Tuning a helical minibinder against a thioesterase

The target was a thioesterase from Acidimicrobiia, possibly one domain of a larger protein. Its site spanned a helix rich in acidic residues, neighbouring strands with exposed hydrophobic side chains, and nearby loops. Nothing was measured: every structure and outcome described here was computed.

Target sequence: MSNSPLAVYRASVLESWIDYNGHMNEGYYAVAFGDATDAYLIHAGFDDRYRIDIGGTFYTVETHIRYLRELQLGDPLLFRTTVLGVDAKKLHLFHSMVHETAGFEAATQEAFLLHVDMGVAKVTPMADDLLGSMESDRDAHSHHWPEGAGNSIRSLRSSQ

Starting binder, 91 residues: SELLRLYFRFQREFQHNLFQAFLQFLYQNPDSDDSSGLSASEFKKLAGSGNRQDLYEAIFDHPLFQEFYKEGFKQFEKDFEKFKEKRRKKQ

The two are predicted to dock like this:
Amino acid sequence: MSNSPLAVYRASVLESWIDYNGHMNEGYYAVAFGDATDAYLIHAGFDDRYRIDIGGTFYTVETHIRYLRELQLGDPLLFRTTVLGVDAKKLHLFHSMVHETAGFEAATQEAFLLHVDMGVAKVTPMADDLLGSMESDRDAHSHHWPEGAGNSIRSLRSSQ
Amino acid sequence: SELLRLYFRFQREFQHNLFQAFLQFLYQNPDSDDSSGLSASEFKKLAGSGNRQDLYEAIFDHPLFQEFYKEGFKQFEKDFEKFKEKRRKKQ
């Protein structure tokens, strides 16, 4: 059983992400973190069947990004994801974007998501197996939060 | 899969635009809303508080927003199907 943040997403800095000064544009950090969130959701069990058969989705209601070091074309990125909290309707994540070969942390994102039924546009409980998967990750991470995690967004009230 | 991740990107943009459109409509038409949801002034106060979780929960509980969502989601799905068809034809 692993207590480490999950490494569910990798990318390389793309040419389309580079601005005219030769560095990764601020807005594409948010795009890449969104991709990391999607990768975590898929890892936890949120796939095409869930979307189509259950009709649920996740909506990001709050993010906080820290930009720590500049990135350049082709830089290899590893995203490490910590589940800070989850309940039946809500998910609180922390992502660390790491330059995989140089080993430095380039940026972080704290994110808060609501589970929503797409058919009626209401905040709803997620399916039990998805919730169980996320609770398992939350429990595995609970004593090993990265520095700065949980400092930007109001925490869930959790009995765990 | 790549298609599911593209769907998520389109969905995030749709959701953002829908919330902005709803709040803009409510702010521009404060007296036209006869629902049981929060009023335009209550939303302005909540938005100014910085409490994003409470704000978005209140939006999802608003009957007028639910009407906006139904229409917007139908259009979003049509647009994504057109995108899939256009991408398929270019292959």

The binder's first helix lay against target D35, D38, I42 and Y59. Its third helix crossed the strands, and its fourth met target M118 and A121. Each candidate was built on, and compared with, the best design so far, the incumbent.

The first candidate changed R to V at position 12, in the first helix, where the arginine lay against target G34 and formed salt bridges with D35 and D38. Predicted affinity fell. The binder could no longer be placed reliably, probably because a short, neutral valine could neither reach nor complement those carboxylates.

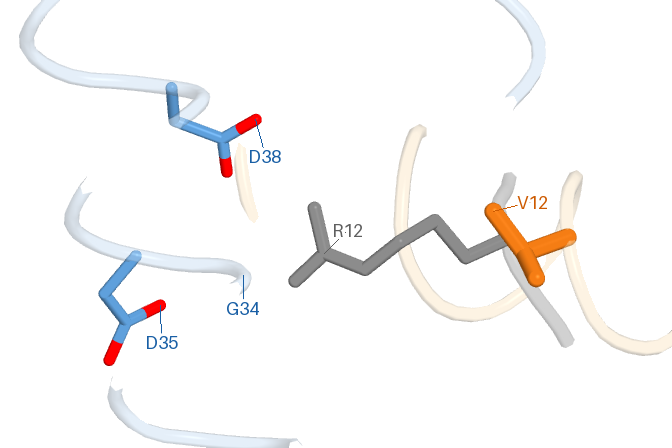
R to V at position 12 beside target G34, D35 and D38, with the old side chain gray, the new one orange and target residues blue. Dashes in these pictures mark polar contacts in a single prediction; the text counts only contacts that most of the models share.

Next came K to R at position 70, a fourth-helix lysine with no consistent target contact. Predicted affinity rose, and this became the incumbent. The arginine made no lasting contact either, so the interface offered no explanation.

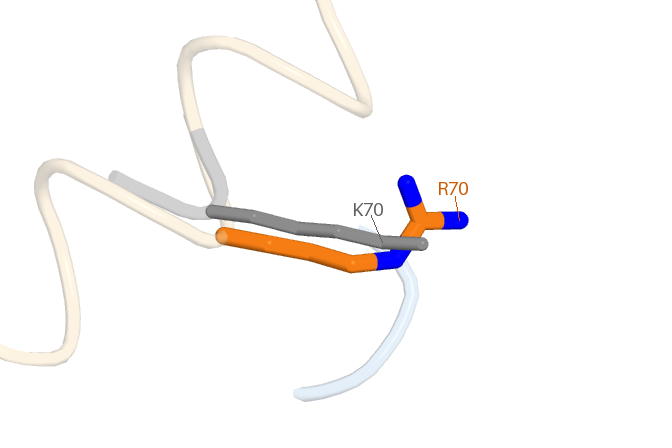
K to R at position 70, with no target residue near enough to draw.

The edit R to M at position 9 replaced a first-helix arginine that paired with target D35. The modelled interaction got weaker. Methionine found no stable partner, suggesting that this acidic patch needed charge as well as length.

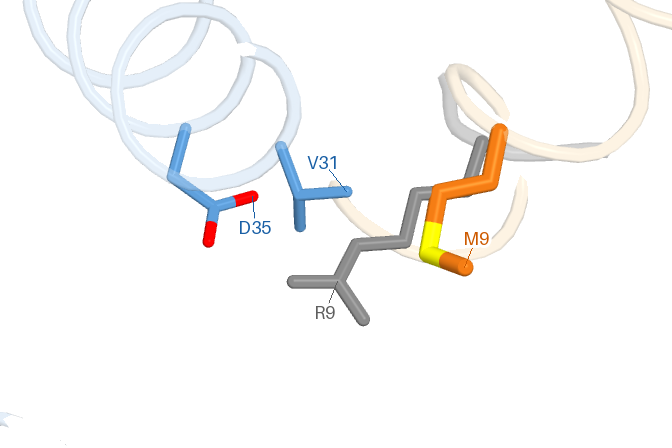
R to M at position 9, with target V31 and D35.

Another candidate put R to Y at position 12, where the incumbent's arginine bridged to target D38. Predicted affinity was far lower. Tyrosine only grazed target T60, although binder F60 picked up target L114. As with valine, losing the positive charge was the likely cost.

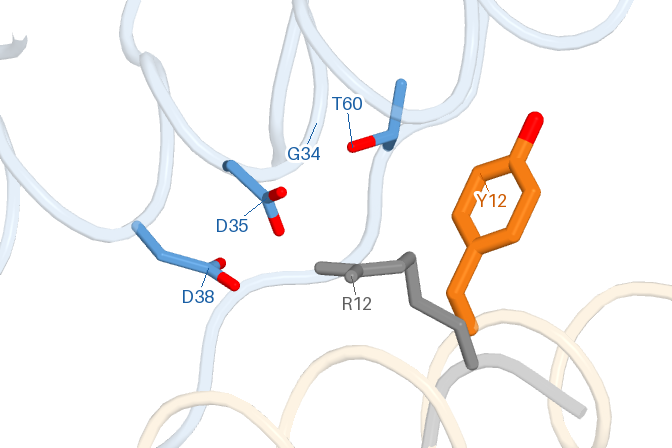
R to Y at position 12, with target G34, D35, D38 and T60.

In the fourth helix, Y to F at position 69 removed the hydroxyl from a ring resting on target M118 and A121. Predicted affinity was essentially unchanged, and the incumbent stayed. Phenylalanine kept the same packing, so the hydroxyl appeared dispensable.

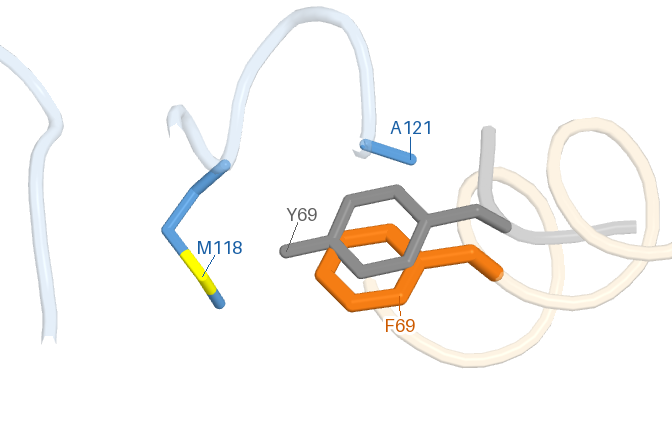
Y to F at position 69, with target M118 and A121.

One candidate combined R to Y at position 9 with Y to L at position 56. The arginine had paired with target D35, while the third-helix tyrosine lay over target Y59 and V61. Predicted affinity fell sharply, and no dependable binding arrangement emerged. Removing R9 had already proved costly, and leucine may have covered the strand less well, but their shares could not be separated.

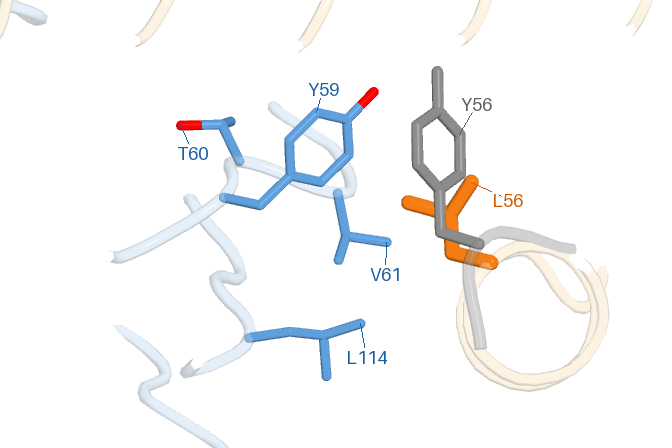
Y to L at position 56, with target Y59, T60, V61 and L114.

The third-helix edit E to N at position 57 removed a glutamate that bridged to target K90 and touched L114. The modelled interaction held about level, so the edit was not kept. Asparagine merely brushed target L114 and V123, while binder Y69 gained a hydrogen bond to the target M118 backbone. The salt bridge seemed to contribute little, or its loss was offset.

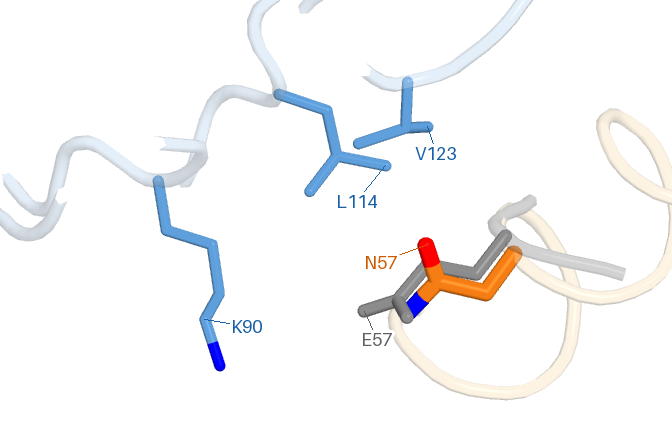
E to N at position 57, with target K90, L114 and V123.

Then came L to R at position 4 with Y to W at position 69. The first-helix leucine sat against target I42, F46 and D47, and the tyrosine against M118 and A121. Predicted affinity was lower. R4 bridged to target D48 and hydrogen-bonded to the F46 backbone, but came close to the like-charged R51. W69 kept its packing and bonded to the target M118 backbone. Repulsion or the bulkier ring may have outweighed these gains and others elsewhere; neither edit was tested alone.

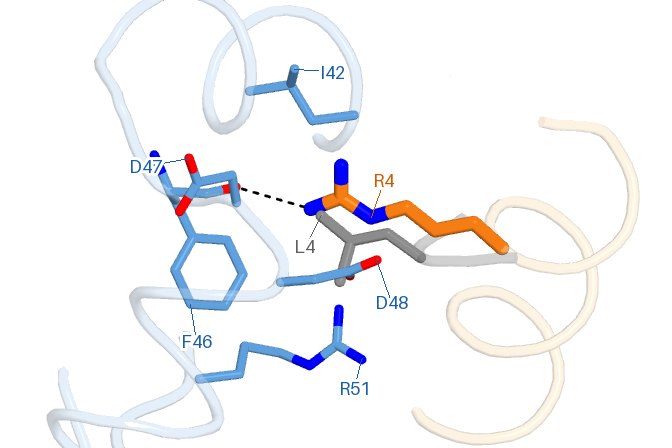
L to R at position 4, with target I42, F46, D47, D48 and R51.

The edit F to L at position 8 concerned a first-helix ring set among target D38, L41, I42 and F46. The modelled interaction got stronger, making this the incumbent. Leucine touched only target D38 and F46 in this model. Perhaps the smaller hydrophobic side chain let the helix seat more comfortably, though the contacts alone did not show why.

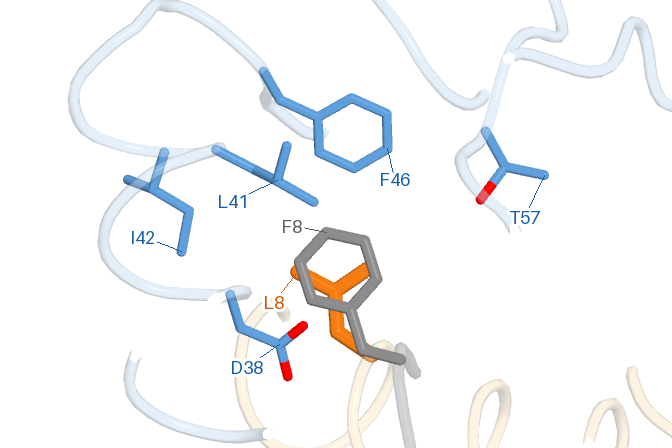
F to L at position 8, with target D38, L41, I42, F46 and T57.

A further candidate paired L to V at position 4, which touched target I42, F46 and D47, with E to W at position 57, which bridged to target K90. Predicted affinity hardly moved, and neither edit was retained. Valine kept the leucine's neighbours and added target D48; tryptophan spread over target K89, K90, L114 and V123. Both positions looked tolerant, although opposing effects could have cancelled.

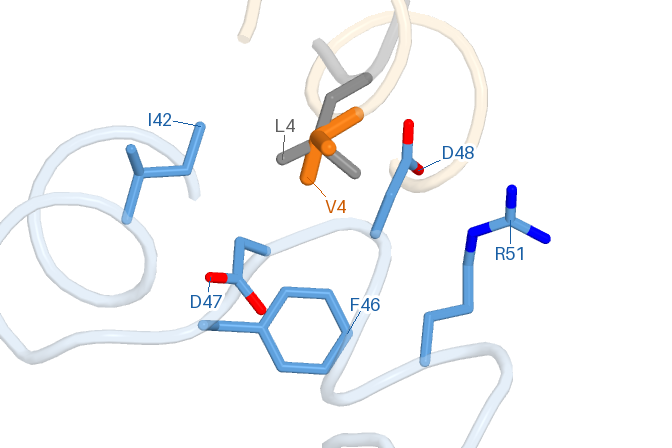
L to V at position 4, with target I42, F46, D47, D48 and R51.

With Y to K at position 7, the first helix gave up a ring lying against target R51. Predicted affinity fell. The lysine placed a positive charge beside that arginine, probably trading useful packing for repulsion. Binder Q11 also lost its packing with target T57, and new hydrogen bonds to target R51 and the V61 backbone did not make up the difference.

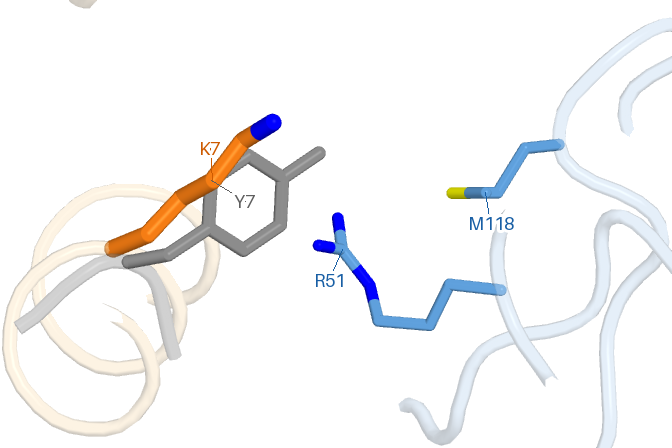
Y to K at position 7, with target R51 and M118.

The next candidate carried Y to S at position 7 and R to N at position 12. The tyrosine had leaned on target R51, and the arginine had engaged target D35, D38 and the G34 backbone. The modelled interaction was much weaker, and the binder's placement became uncertain. Both positions had resisted earlier substitutions, so either shorter side chain could have contributed.

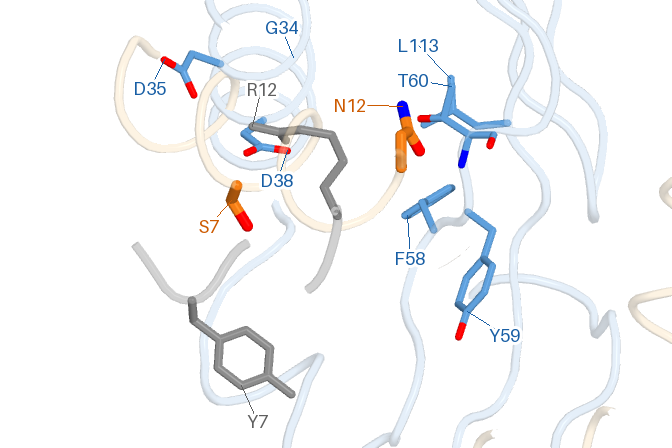
R to N at position 12 and Y to S at position 7, overlaid on the incumbent's pose, with target residues including G34, D35 and D38.

Another pairing was F to V at position 19, in the first helix against target Y59, and Y to L at position 69, against target M118 and A121. Predicted affinity was higher, and both edits passed into the incumbent. Valine scarcely reached target Y59, while leucine preserved the tyrosine's packing. Binder R52 gained a hydrogen bond to the target V61 backbone, and binder F60 lost touch with target A121. Less bulk may have let the helices settle better, but neither edit could be credited alone.

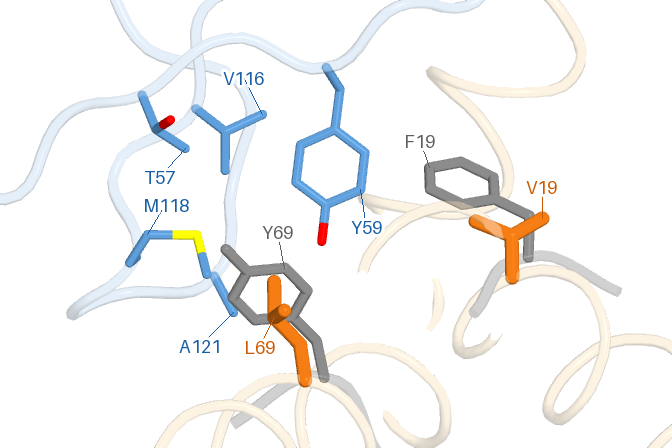
F to V at position 19 and Y to L at position 69, with target T57, Y59, V116, M118 and A121.

The edit F to Y at position 73 added a hydroxyl to a fourth-helix ring touching target M118. Predicted affinity stayed about the same, as did the incumbent. Tyrosine kept that contact, while binder Q11 lost its packing with target T57. The hydroxyl apparently brought nothing useful.

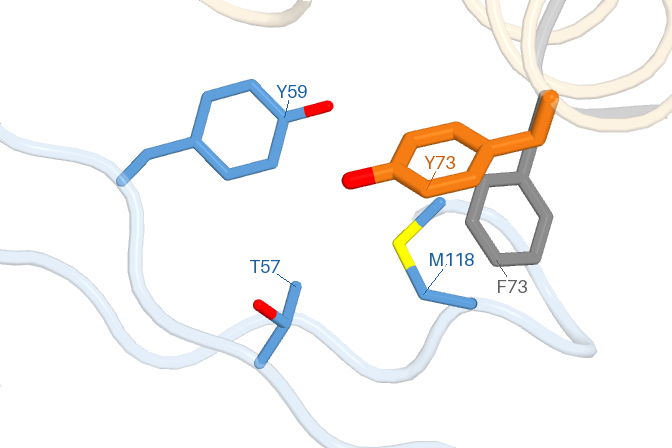
F to Y at position 73, with target T57, Y59 and M118.

In the third helix, R to M at position 52 accompanied D to E at position 54. The arginine touched target E62 and bonded to the V61 backbone; the aspartate had no regular partner in the incumbent. The modelled interaction was much as before, and the pair was set aside. Methionine still met target E62, and binder E54 remained free. A new hydrogen bond from binder Q53 to the target R154 backbone may have offset the lost one.

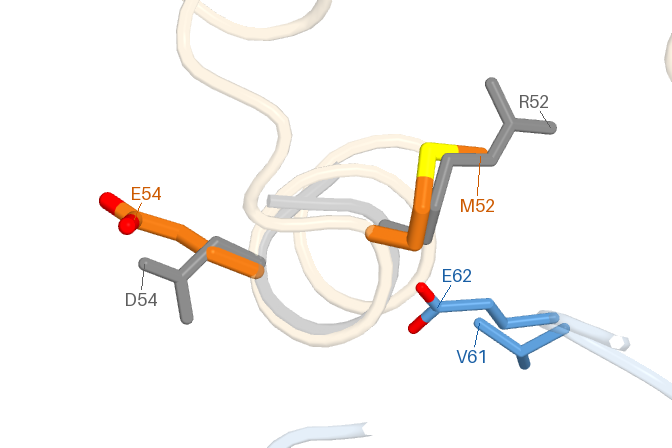
R to M at position 52 and D to E at position 54, with target V61 and E62.

The best design overall thus carried F to L at position 8, F to V at position 19, Y to L at position 69 and K to R at position 70. Its predicted affinity was far higher than the starting binder's, and its interface was modelled with confidence.

Final sequence: SELLRLYLRFQREFQHNLVQAFLQFLYQNPDSDDSSGLSASEFKKLAGSGNRQDLYEAIFDHPLFQEFLREGFKQFEKDFEKFKEKRRKKQ

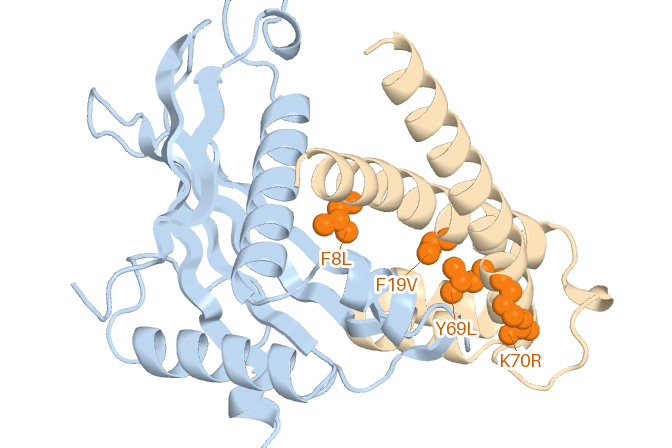
The final complex, with the target pale blue, the binder pale orange and side chains that differ from the start as orange spheres.

The predictions favored, above all, long positive side chains at binder positions 9 and 12, facing target D35 and D38. Every candidate that replaced either arginine lost predicted affinity. They also favored tyrosine at binder position 7 against target R51, and disfavored positive charge near that arginine.

Hydrophobic contacts carried much of the rest. Leucine beat phenylalanine at binder position 8, beside target I42 and F46. Position 69 needed no ring to cover target M118 and A121, and leucine there did well alongside valine at position 19. Binder Y56 and F60 covered the strands, although neither was tested alone, while positions 52, 54, 57 and 73 tolerated the changes tried. Overall, the models favored keeping the arginines on the acidic helix and fitting modest hydrophobic side chains around them, with no reward for adding bulk simply to make more contacts.